Biochemist: The target is tripartite motif-containing protein 2-like, from Crassostrea: MAENNNGDICVSDRNAGAVVVIDRKGRVRFRYDGTSAGMKGLLSLQCIVTDAWGHIIVADVNNACLHILDQNGNFLRYVDNRKLIKPVGLSIDTKGRLWVALSGTGEIKVIEYLK

The starting antibody Fv, numbered sequentially along each chain, is: VH: EVQLQQSGAELVKPGASVKLSCTASGFTFPLYPIHWVKQRPEQGLEWIGRIVPQNGYTKYDPKFQGKATITADTSSNTAYLQLSSLTSEDTAVYYCARMNDDDYWGQGTTLTVSS VL: DIVLTQSQKFMSTSVGDRVSVTCKASQNVYLTMAWYQQKPGQSPKALIYSADNRQSGVPDRFTGSGSGTDFTLTISNVQSEDLAEYFCQQHNGGVYTFGGGTKLEIK

Computed backbone of the complex, before any changes:
Amino acid sequence: MAENNNGDICVSDRNAGAVVVIDRKGRVRFRYDGTSAGMKGLLSLQCIVTDAWGHIIVADVNNACLHILDQNGNFLRYVDNRKLIKPVGLSIDTKGRLWVALSGTGEIKVIEYLK
Amino acid sequence: EVQLQQSGAELVKPGASVKLSCTASGFTFPLYPIHWVKQRPEQGLEWIGRIVPQNGYTKYDPKFQGKATITADTSSNTAYLQLSSLTSEDTAVYYCARMNDDDYWGQGTTLTVSS
Amino acid sequence: DIVLTQSQKFMSTSVGDRVSVTCKASQNVYLTMAWYQQKPGQSPKALIYSADNRQSGVPDRFTGSGSGTDFTLTISNVQSEDLAEYFCQQHNGGVYTFGGGTKLEIK
Repeated sequence: MAENNNGDICVSDRNAGAVVVIDRKGRVRFRYDGTSAGMKGLLSLQCIVTDAWGHIIVADVNNACLHILDQNGNFLRYVDNRKLIKPVGLSIDTKGRLWVALSGTGEIKVIEYLK
Repeated sequence: EVQLQQSGAELVKPGASVKLSCTASGFTFPLYPIHWVKQRPEQGLEWIGRIVPQNGYTKYDPKFQGKATITADTSSNTAYLQLSSLTSEDTAVYYCARMNDDDYWGQGTTLTVSS
Repeated sequence: DIVLTQSQKFMSTSVGDRVSVTCKASQNVYLTMAWYQQKPGQSPKALIYSADNRQSGVPDRFTGSGSGTDFTLTISNVQSEDLAEYFCQQHNGGVYTFGGGTKLEIK
């Protein structure tokens, strides 16, 4: 799970293949299952991170990519569609770069996703 | 200061196409969805669609599929709405907007389709 | 797909009164509801986002409430400048829809 800068809590519902975003009062604000991005099939969620601008960044194993959402759950874009094989870890460094851990090889990619 | 400046009024004949523009200033244009909204007298507000300018990703209301095409030019900070095969039903005021918790609207562009 | 119904197209009220504008969604939209005000001759202006959060600069006499399918915009201590049309709007699933609008007249 991840806390966003507006106090929302972002959690994965792996059974439903969705991100659930909960406000500070415990209410479900929205759910994201990838349909608004035109994605086929269920999200295979491994990890979620948020950034200083309120983006929600979700690793999608099935499509080998990341999804970037705004704080209201609107899909903005994919990152490296079909190139991030088995993304299992996400972090954001102090320079705003996205660090992606890929399983199987121990490879780590650093992505400037705001360009 | 955030501004969305829209192009001027258009008078066009049925069957033609038109391209309306919306020029942004005061924010990082490529990163924020730009929405288009149609308003006819007594018909209220109708969401047409939106674009994420950085990657060109669009989402449309199904009833505007085939009627509207939304594009963006990040070099000029300008979003466009193209309407094809114009009929009298396309006579309306058209707005561009940023929505959700940072709400900003253009001044509107009046389109008149008249034979 | 998601239809927003504002059952009253017109409402009349008086300065100082309290009025409630309702909006019903055809399916659960969680908290993805906003309220817009449009005064004659002006662009729409958001009042409320995420069901009950006021936009910056919006007077506290405007309050949003509800979740799921039933939402309300309440205007307390109505002022003459509140003469406007009010629209609900949802964005669940990334497709935005507006309600049909409610015109508020001030007697």

All structures and outcomes here are computed predictions, untested by experiment.

Is binding gained or reduced with heavy N100L and light L31I?

Structural biologist: Greatly reduced, in the prediction. In the starting design, heavy N100 rests against target N72, while light L31 lies along target R27, V28 and R29, sharing a backbone hydrogen bond with R29. The variant cannot be placed reliably, so the cause is unclear, and the start remains the incumbent.

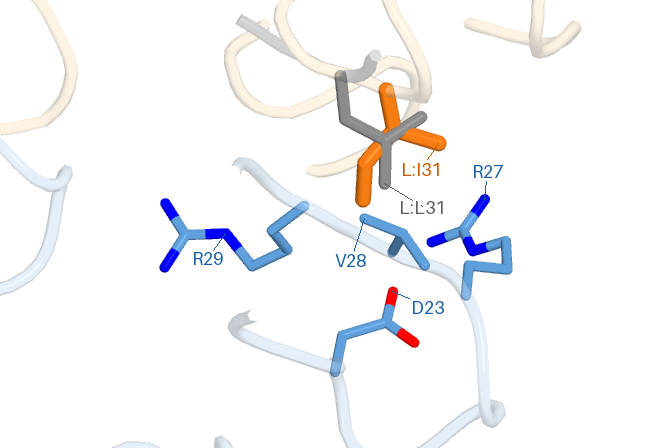
Light L31I, with the old side chain gray, the new one orange, and target D23, R27, V28 and R29 blue. Dashes in these pictures mark polar contacts in a single prediction; the discussion ignores those that don't recur across predictions.

Biochemist: Say we put in heavy Y57K and light S50R. Gain, loss, or no real change?

Structural biologist: A large predicted loss. The incumbent's heavy Y57 sits against target F75 and Y78, and light S50 hydrogen-bonds to target R29. No dependable pose emerges, though losing aromatic packing or putting arginine beside arginine could each hurt.

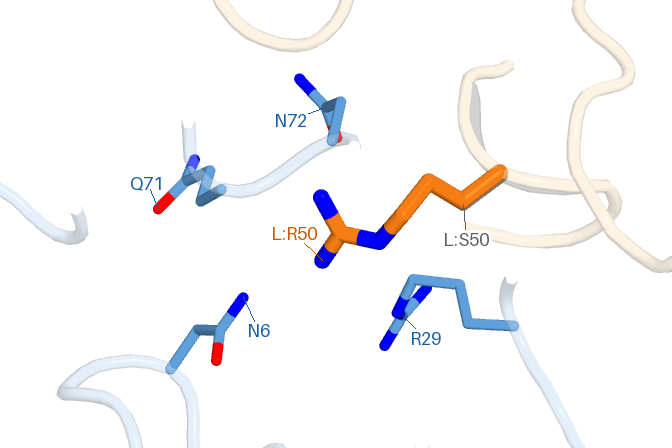
Light S50R overlaid on the earlier pose, with target N6, R29, Q71 and N72.

Biochemist: Does heavy V52I with light G93P enhance affinity over the incumbent?

Structural biologist: No, predicted affinity is diminished. Heavy I52 keeps valine's contact with target L76 and adds F75. Light G93 only grazes target S36, whereas proline meets target F30 and G73. These added contacts don't explain the decline.

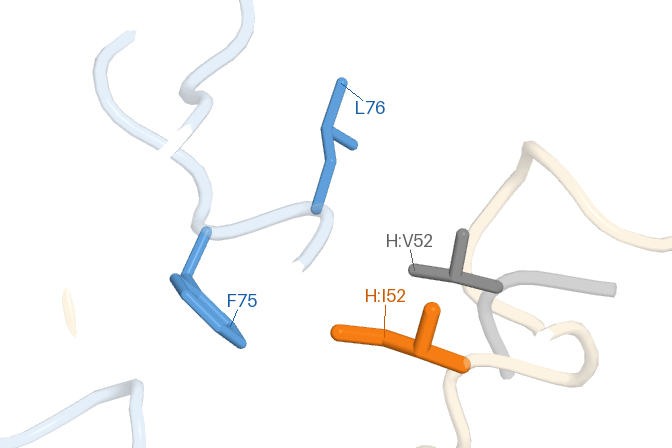
Heavy V52I beside target F75 and L76.

Biochemist: Pick the word for binding with heavy N100G and light M33L: stronger or weaker?

Structural biologist: Neither; it is modelled as about equal. Glycine gives up most of heavy N100's contact with target N72, suggesting that side chain is dispensable. Light 33 has no consistent target contact either way. The incumbent stays.

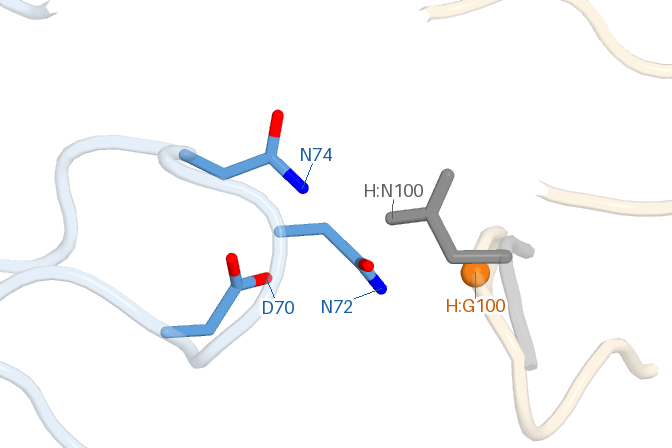
Heavy N100G near target D70, N72 and N74.

Biochemist: Is binding gained or reduced with light Y30W and light G94E?

Structural biologist: Reduced, by prediction. Light Y30 covers target V28, F30 and R31, but the bulkier tryptophan misses F30. Light E94 settles against target S36, which glycine only brushes. Losing the aromatic neighbour may matter, though either edit could be responsible.

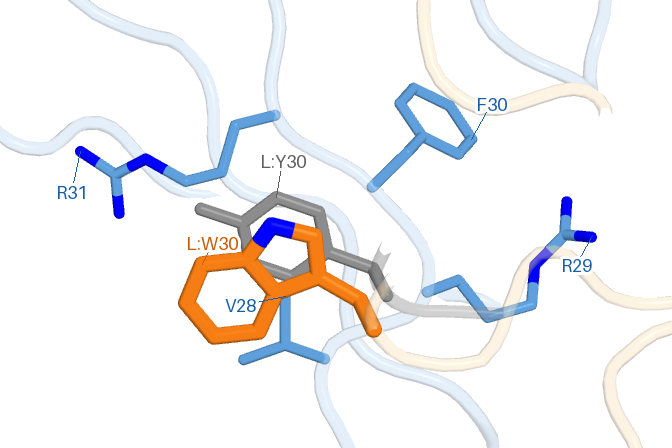
Light Y30W with target V28, R29, F30 and R31.

Biochemist: Suppose we introduce heavy R50G and light G93E. Gain, loss, or no real change?

Structural biologist: A large computed loss, with no trustworthy pose. Heavy R50 hydrogen-bonds to the backbone of target F75, and glycine has no side chain to do that. Light G93 scarcely reaches target S36, and what glutamate does there is unresolved.

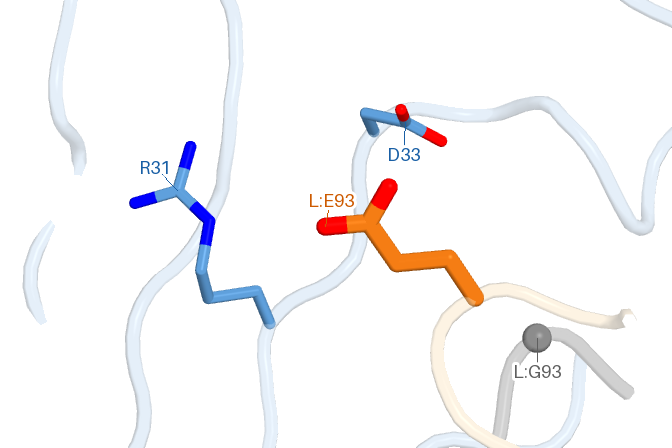
Light G93E near target R31 and D33.

Biochemist: Does the design with heavy L31H and heavy D101S show enhanced affinity?

Structural biologist: No, it is expected to be diminished. Heavy 31 stays peripheral, skimming target L76 and K115 instead of L76 and L114. Heavy 101 switches its hydrogen bond from target Q71 to N72. Neither change clearly accounts for the result.

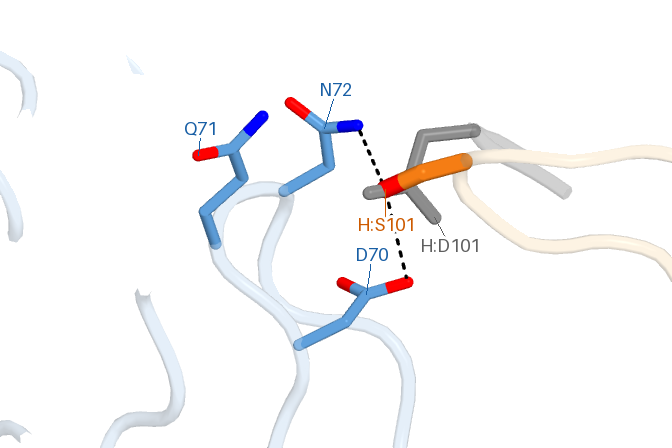
Heavy D101S with target D70, Q71 and N72, the old binder overlaid on the new pose.

Biochemist: Stronger or weaker with heavy Y57W and light Y30E?

Structural biologist: Far weaker in the model, and without a reliable placement. Both tyrosines provide packing: heavy Y57 against target F75 and Y78, light Y30 against target V28, F30 and R31. Tryptophan may fit poorly, or glutamate may be too polar for that partly hydrophobic patch.

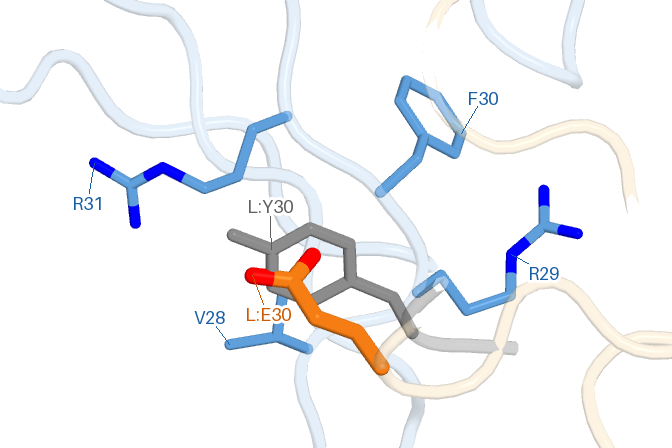
Light Y30E with target V28, R29, F30 and R31.

Biochemist: Is binding gained or reduced with heavy L31P and heavy P33F?

Structural biologist: Predicted binding is sharply reduced. Heavy P31 meets target L76 more fully than leucine does, and heavy 33 extends from target L76 to N74 and F75 as well. The contacts don't explain this; adding one proline and removing another might distort the loop.

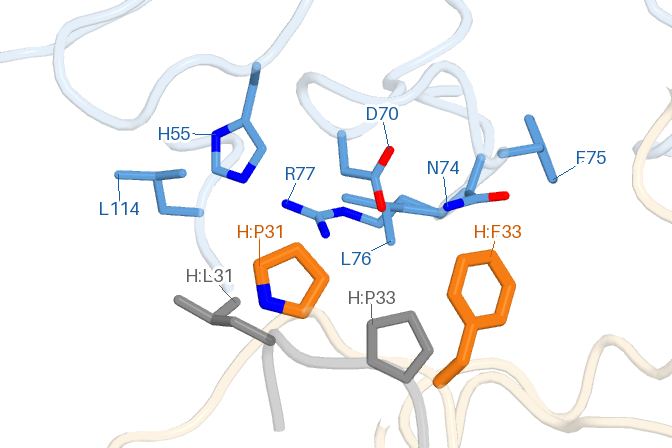
Heavy P33F and L31P with target H55, D70, N74, F75, L76, R77 and L114.

Biochemist: Say we build in heavy P33A and light Y96R. Gain, loss, or no real change?

Structural biologist: A predicted loss. Alanine gives up heavy P33's contact with target L76, perhaps leaving that leucine less covered. Light R96 hydrogen-bonds to target N74 as tyrosine does, but trades a ring for a charge, which could also cost something.

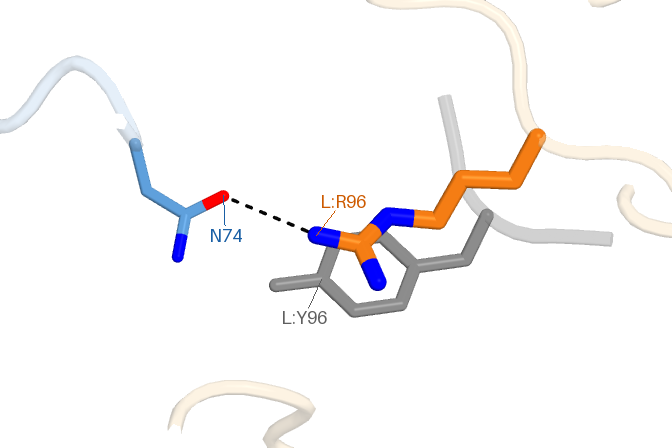
Light Y96R beside target N74.

Biochemist: Do heavy F29D and light M33L enhance affinity over the incumbent?

Structural biologist: Yes, predicted affinity is enhanced. Heavy F29 has no lasting target contact, whereas aspartate forms a salt bridge with target R77. Nearby, heavy Y32 gains a hydrogen bond to target H55 and packing against L76. Light 33 still makes no stable contact, so the heavy loop is the likelier explanation, though its edit isn't isolated. Both edits enter the new incumbent.

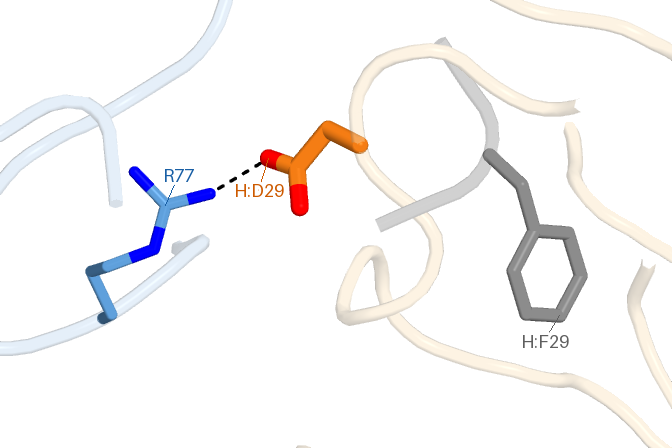
Heavy F29D beside target R77.

Biochemist: Which word fits binding with heavy N100G plus heavy D101S: stronger or weaker?

Structural biologist: Stronger, as modelled, and both are kept. In the incumbent, heavy D101 presses against target D70 and Q71, bringing two negative charges together. Serine only grazes Q71 and may relieve that repulsion, although it also appears in the losing design with heavy L31H, so context seems to matter. Heavy 100 goes from brushing target N72 and N74 to brushing only N72.

The pose also shifts. Heavy D29 exchanges its salt bridge for a hydrogen bond to target H55 and contact with W53. Heavy P30 also reaches target W53, while heavy Y32 loses its H55 and L76 contacts.

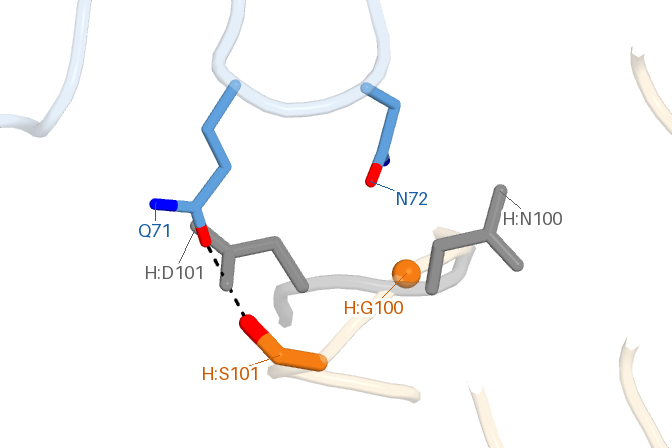
Heavy D101S and N100G with target Q71 and N72, the old binder overlaid on the new pose.

Biochemist: Is binding gained or reduced with heavy L31F and heavy G100F?

Structural biologist: Much reduced, by prediction. Heavy L31 now nestles among target H55, I68, L76, R77 and L114; phenylalanine merely skims L76 and R77. Heavy F100 engages target N72 and N74, which glycine largely leaves alone. The binder shifts, gaining contacts with target S36, A37 and F75, but heavy D29 and P30 let go of W53, and heavy D29 of H55. Added bulk at either position may dislodge that loop.

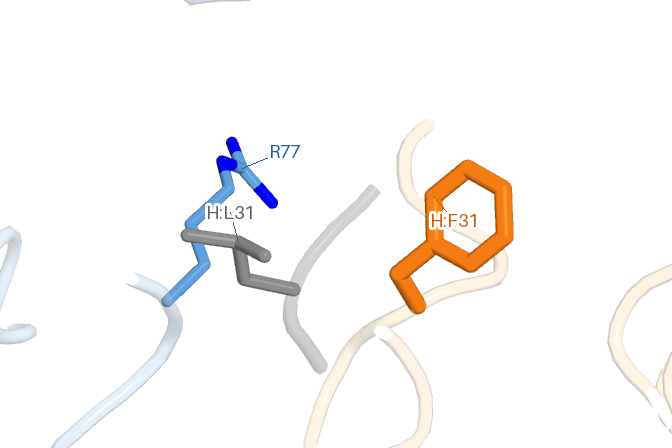
Heavy L31F with target R77, the old binder overlaid on the new pose.

Biochemist: Say we engineer in heavy P33D and heavy Q54F. Gain, loss, or no real change?

Structural biologist: A predicted gain, and both carry forward. Heavy Q54 hydrogen-bonds to the backbone of target K115; phenylalanine instead lies against R77, L114 and K115, whose aliphatic portions can suit a ring. Heavy R50 regains its bond to the backbone of target F75. Heavy D33 loses proline's contact with target L76 and sits near the like-charged D70, so it may be tolerated rather than helpful.

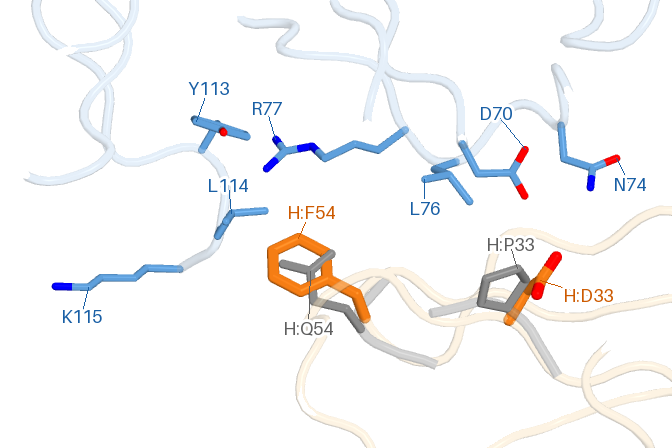
Heavy Q54F and P33D with target D70, N74, L76, R77, Y113, L114 and K115.

Biochemist: Does heavy T28Y with heavy D29N show enhanced affinity?

Structural biologist: No, computed affinity is diminished. Heavy T28 rests on target W53, which tyrosine hardly touches. Heavy N29 keeps aspartate's contact with target W53 and its bond to H55. Either the lost packing or the missing charge could matter.

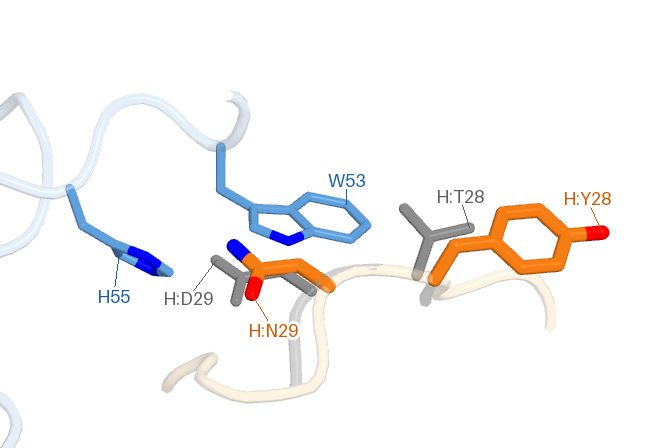
Heavy D29N and T28Y beside target W53 and H55.

Biochemist: Pick one for heavy L31I with heavy V52F: stronger or weaker?

Structural biologist: Far weaker, as predicted. Heavy I31 keeps target H55, I68, L76 and L114 but loses R77, while heavy F52 adds target F75 to L76. Heavy N55 loses its bond to the backbone of target L76, and light Y96 its packing on target N74. The larger ring may be wedging its neighbours away.

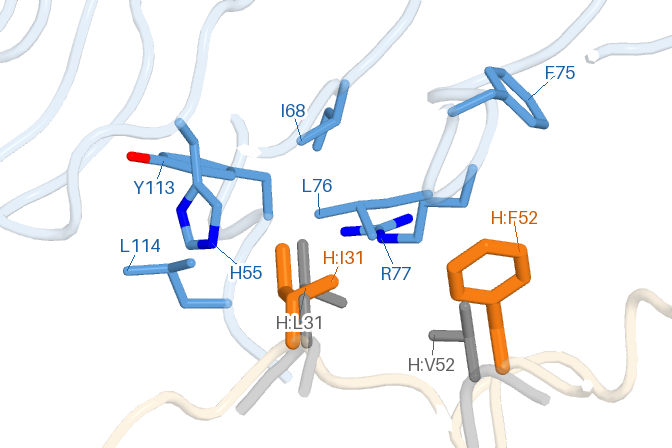
Heavy L31I and V52F with target H55, I68, F75, L76, R77, Y113 and L114.

Biochemist: Is binding gained or reduced with heavy D33E and light L31I?

Structural biologist: Reduced, in the model. Heavy E33 reaches target L76 but keeps a negative charge near D70. Light I31 still touches target R27 and R29, yet loses V28 and the backbone bond to R29. Branching close to the backbone may disturb that pairing, consistent with both designs containing light L31I faring worse.

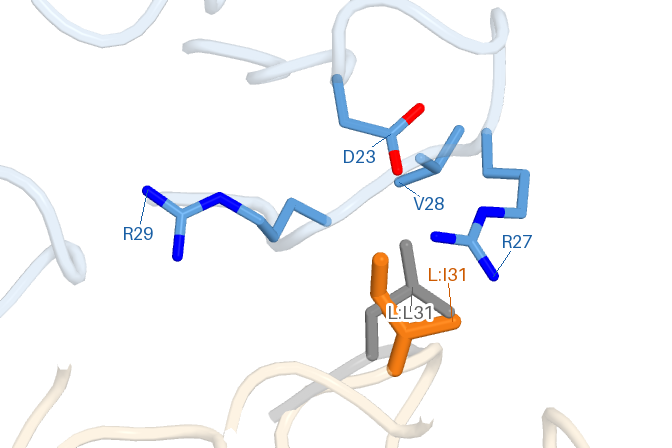
Light L31I with target D23, R27, V28 and R29.

Biochemist: Suppose we make heavy L31F and light Y96L. Gain, loss, or no real change?

Structural biologist: A predicted loss. Here heavy F31 keeps all of leucine's partners and adds target Y113, so the ring can fit. Light L96 loses tyrosine's hydrogen bond and packing with target N74, and heavy R50 also comes off N74. Uncovering that asparagine is a plausible cause.

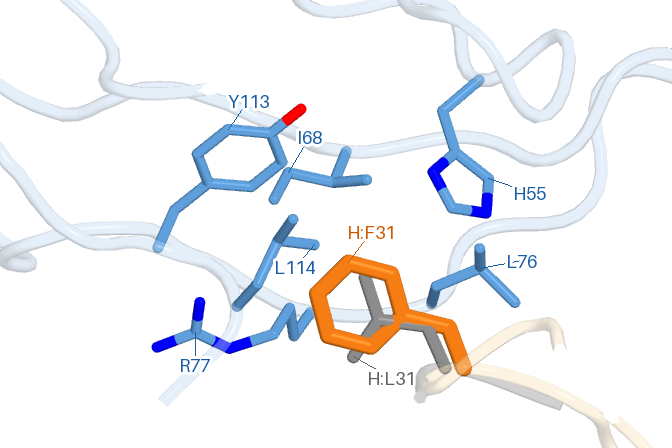
Heavy L31F among target H55, I68, L76, R77, Y113 and L114.

Biochemist: Which design is best overall?

Structural biologist: The incumbent carrying heavy F29D, P33D, Q54F, N100G and D101S, plus light M33L. It is predicted to bind far better than the start, with a confidently modelled interface: VH: EVQLQQSGAELVKPGASVKLSCTASGFTDPLYDIHWVKQRPEQGLEWIGRIVPFNGYTKYDPKFQGKATITADTSSNTAYLQLSSLTSEDTAVYYCARMGSDDYWGQGTTLTVSS VL: DIVLTQSQKFMSTSVGDRVSVTCKASQNVYLTLAWYQQKPGQSPKALIYSADNRQSGVPDRFTGSGSGTDFTLTISNVQSEDLAEYFCQQHNGGVYTFGGGTKLEIK

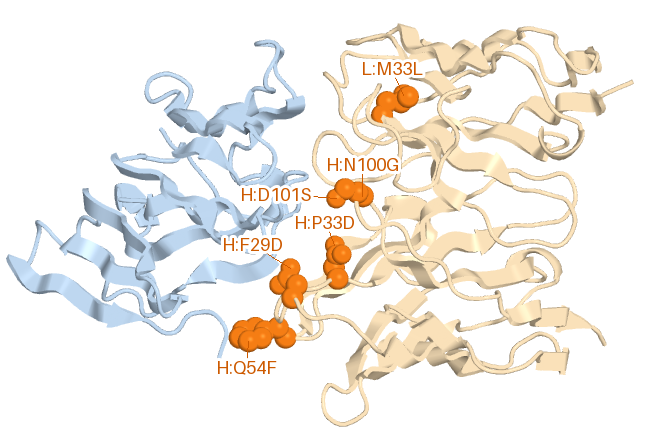
The final complex, target pale blue and binder pale orange, with side chains that differ from the start as orange spheres.

Biochemist: What does this target want from a binder?

Structural biologist: The predictions favor hydrophobic cover around target F75, L76 and L114, from leucine at heavy 31, compact valine at heavy 52, and aromatic rings at heavy 54 and 57. Heavy T28, D29 and P30 fit against target W53, with the aspartate bonding to H55. Heavy R50 and N55 supply hydrogen bonds to the target backbone, and small, uncharged residues suit heavy 100 and 101 near target D70 to N72.

On the light chain, they favor Y30 and L31 along target R27 to R31, S50 bonding to target R29, acidic D52 facing target K25 and R27, and Y96 bonding to target N74.

Because the edits come in pairs, individual preferences remain inferences. The predictions discourage extra bulk at heavy 52 or 100, isoleucine at light 31, and replacing heavy R50 or the contacting tyrosines. They also warn against adding contacts at the expense of existing backbone hydrogen bonds.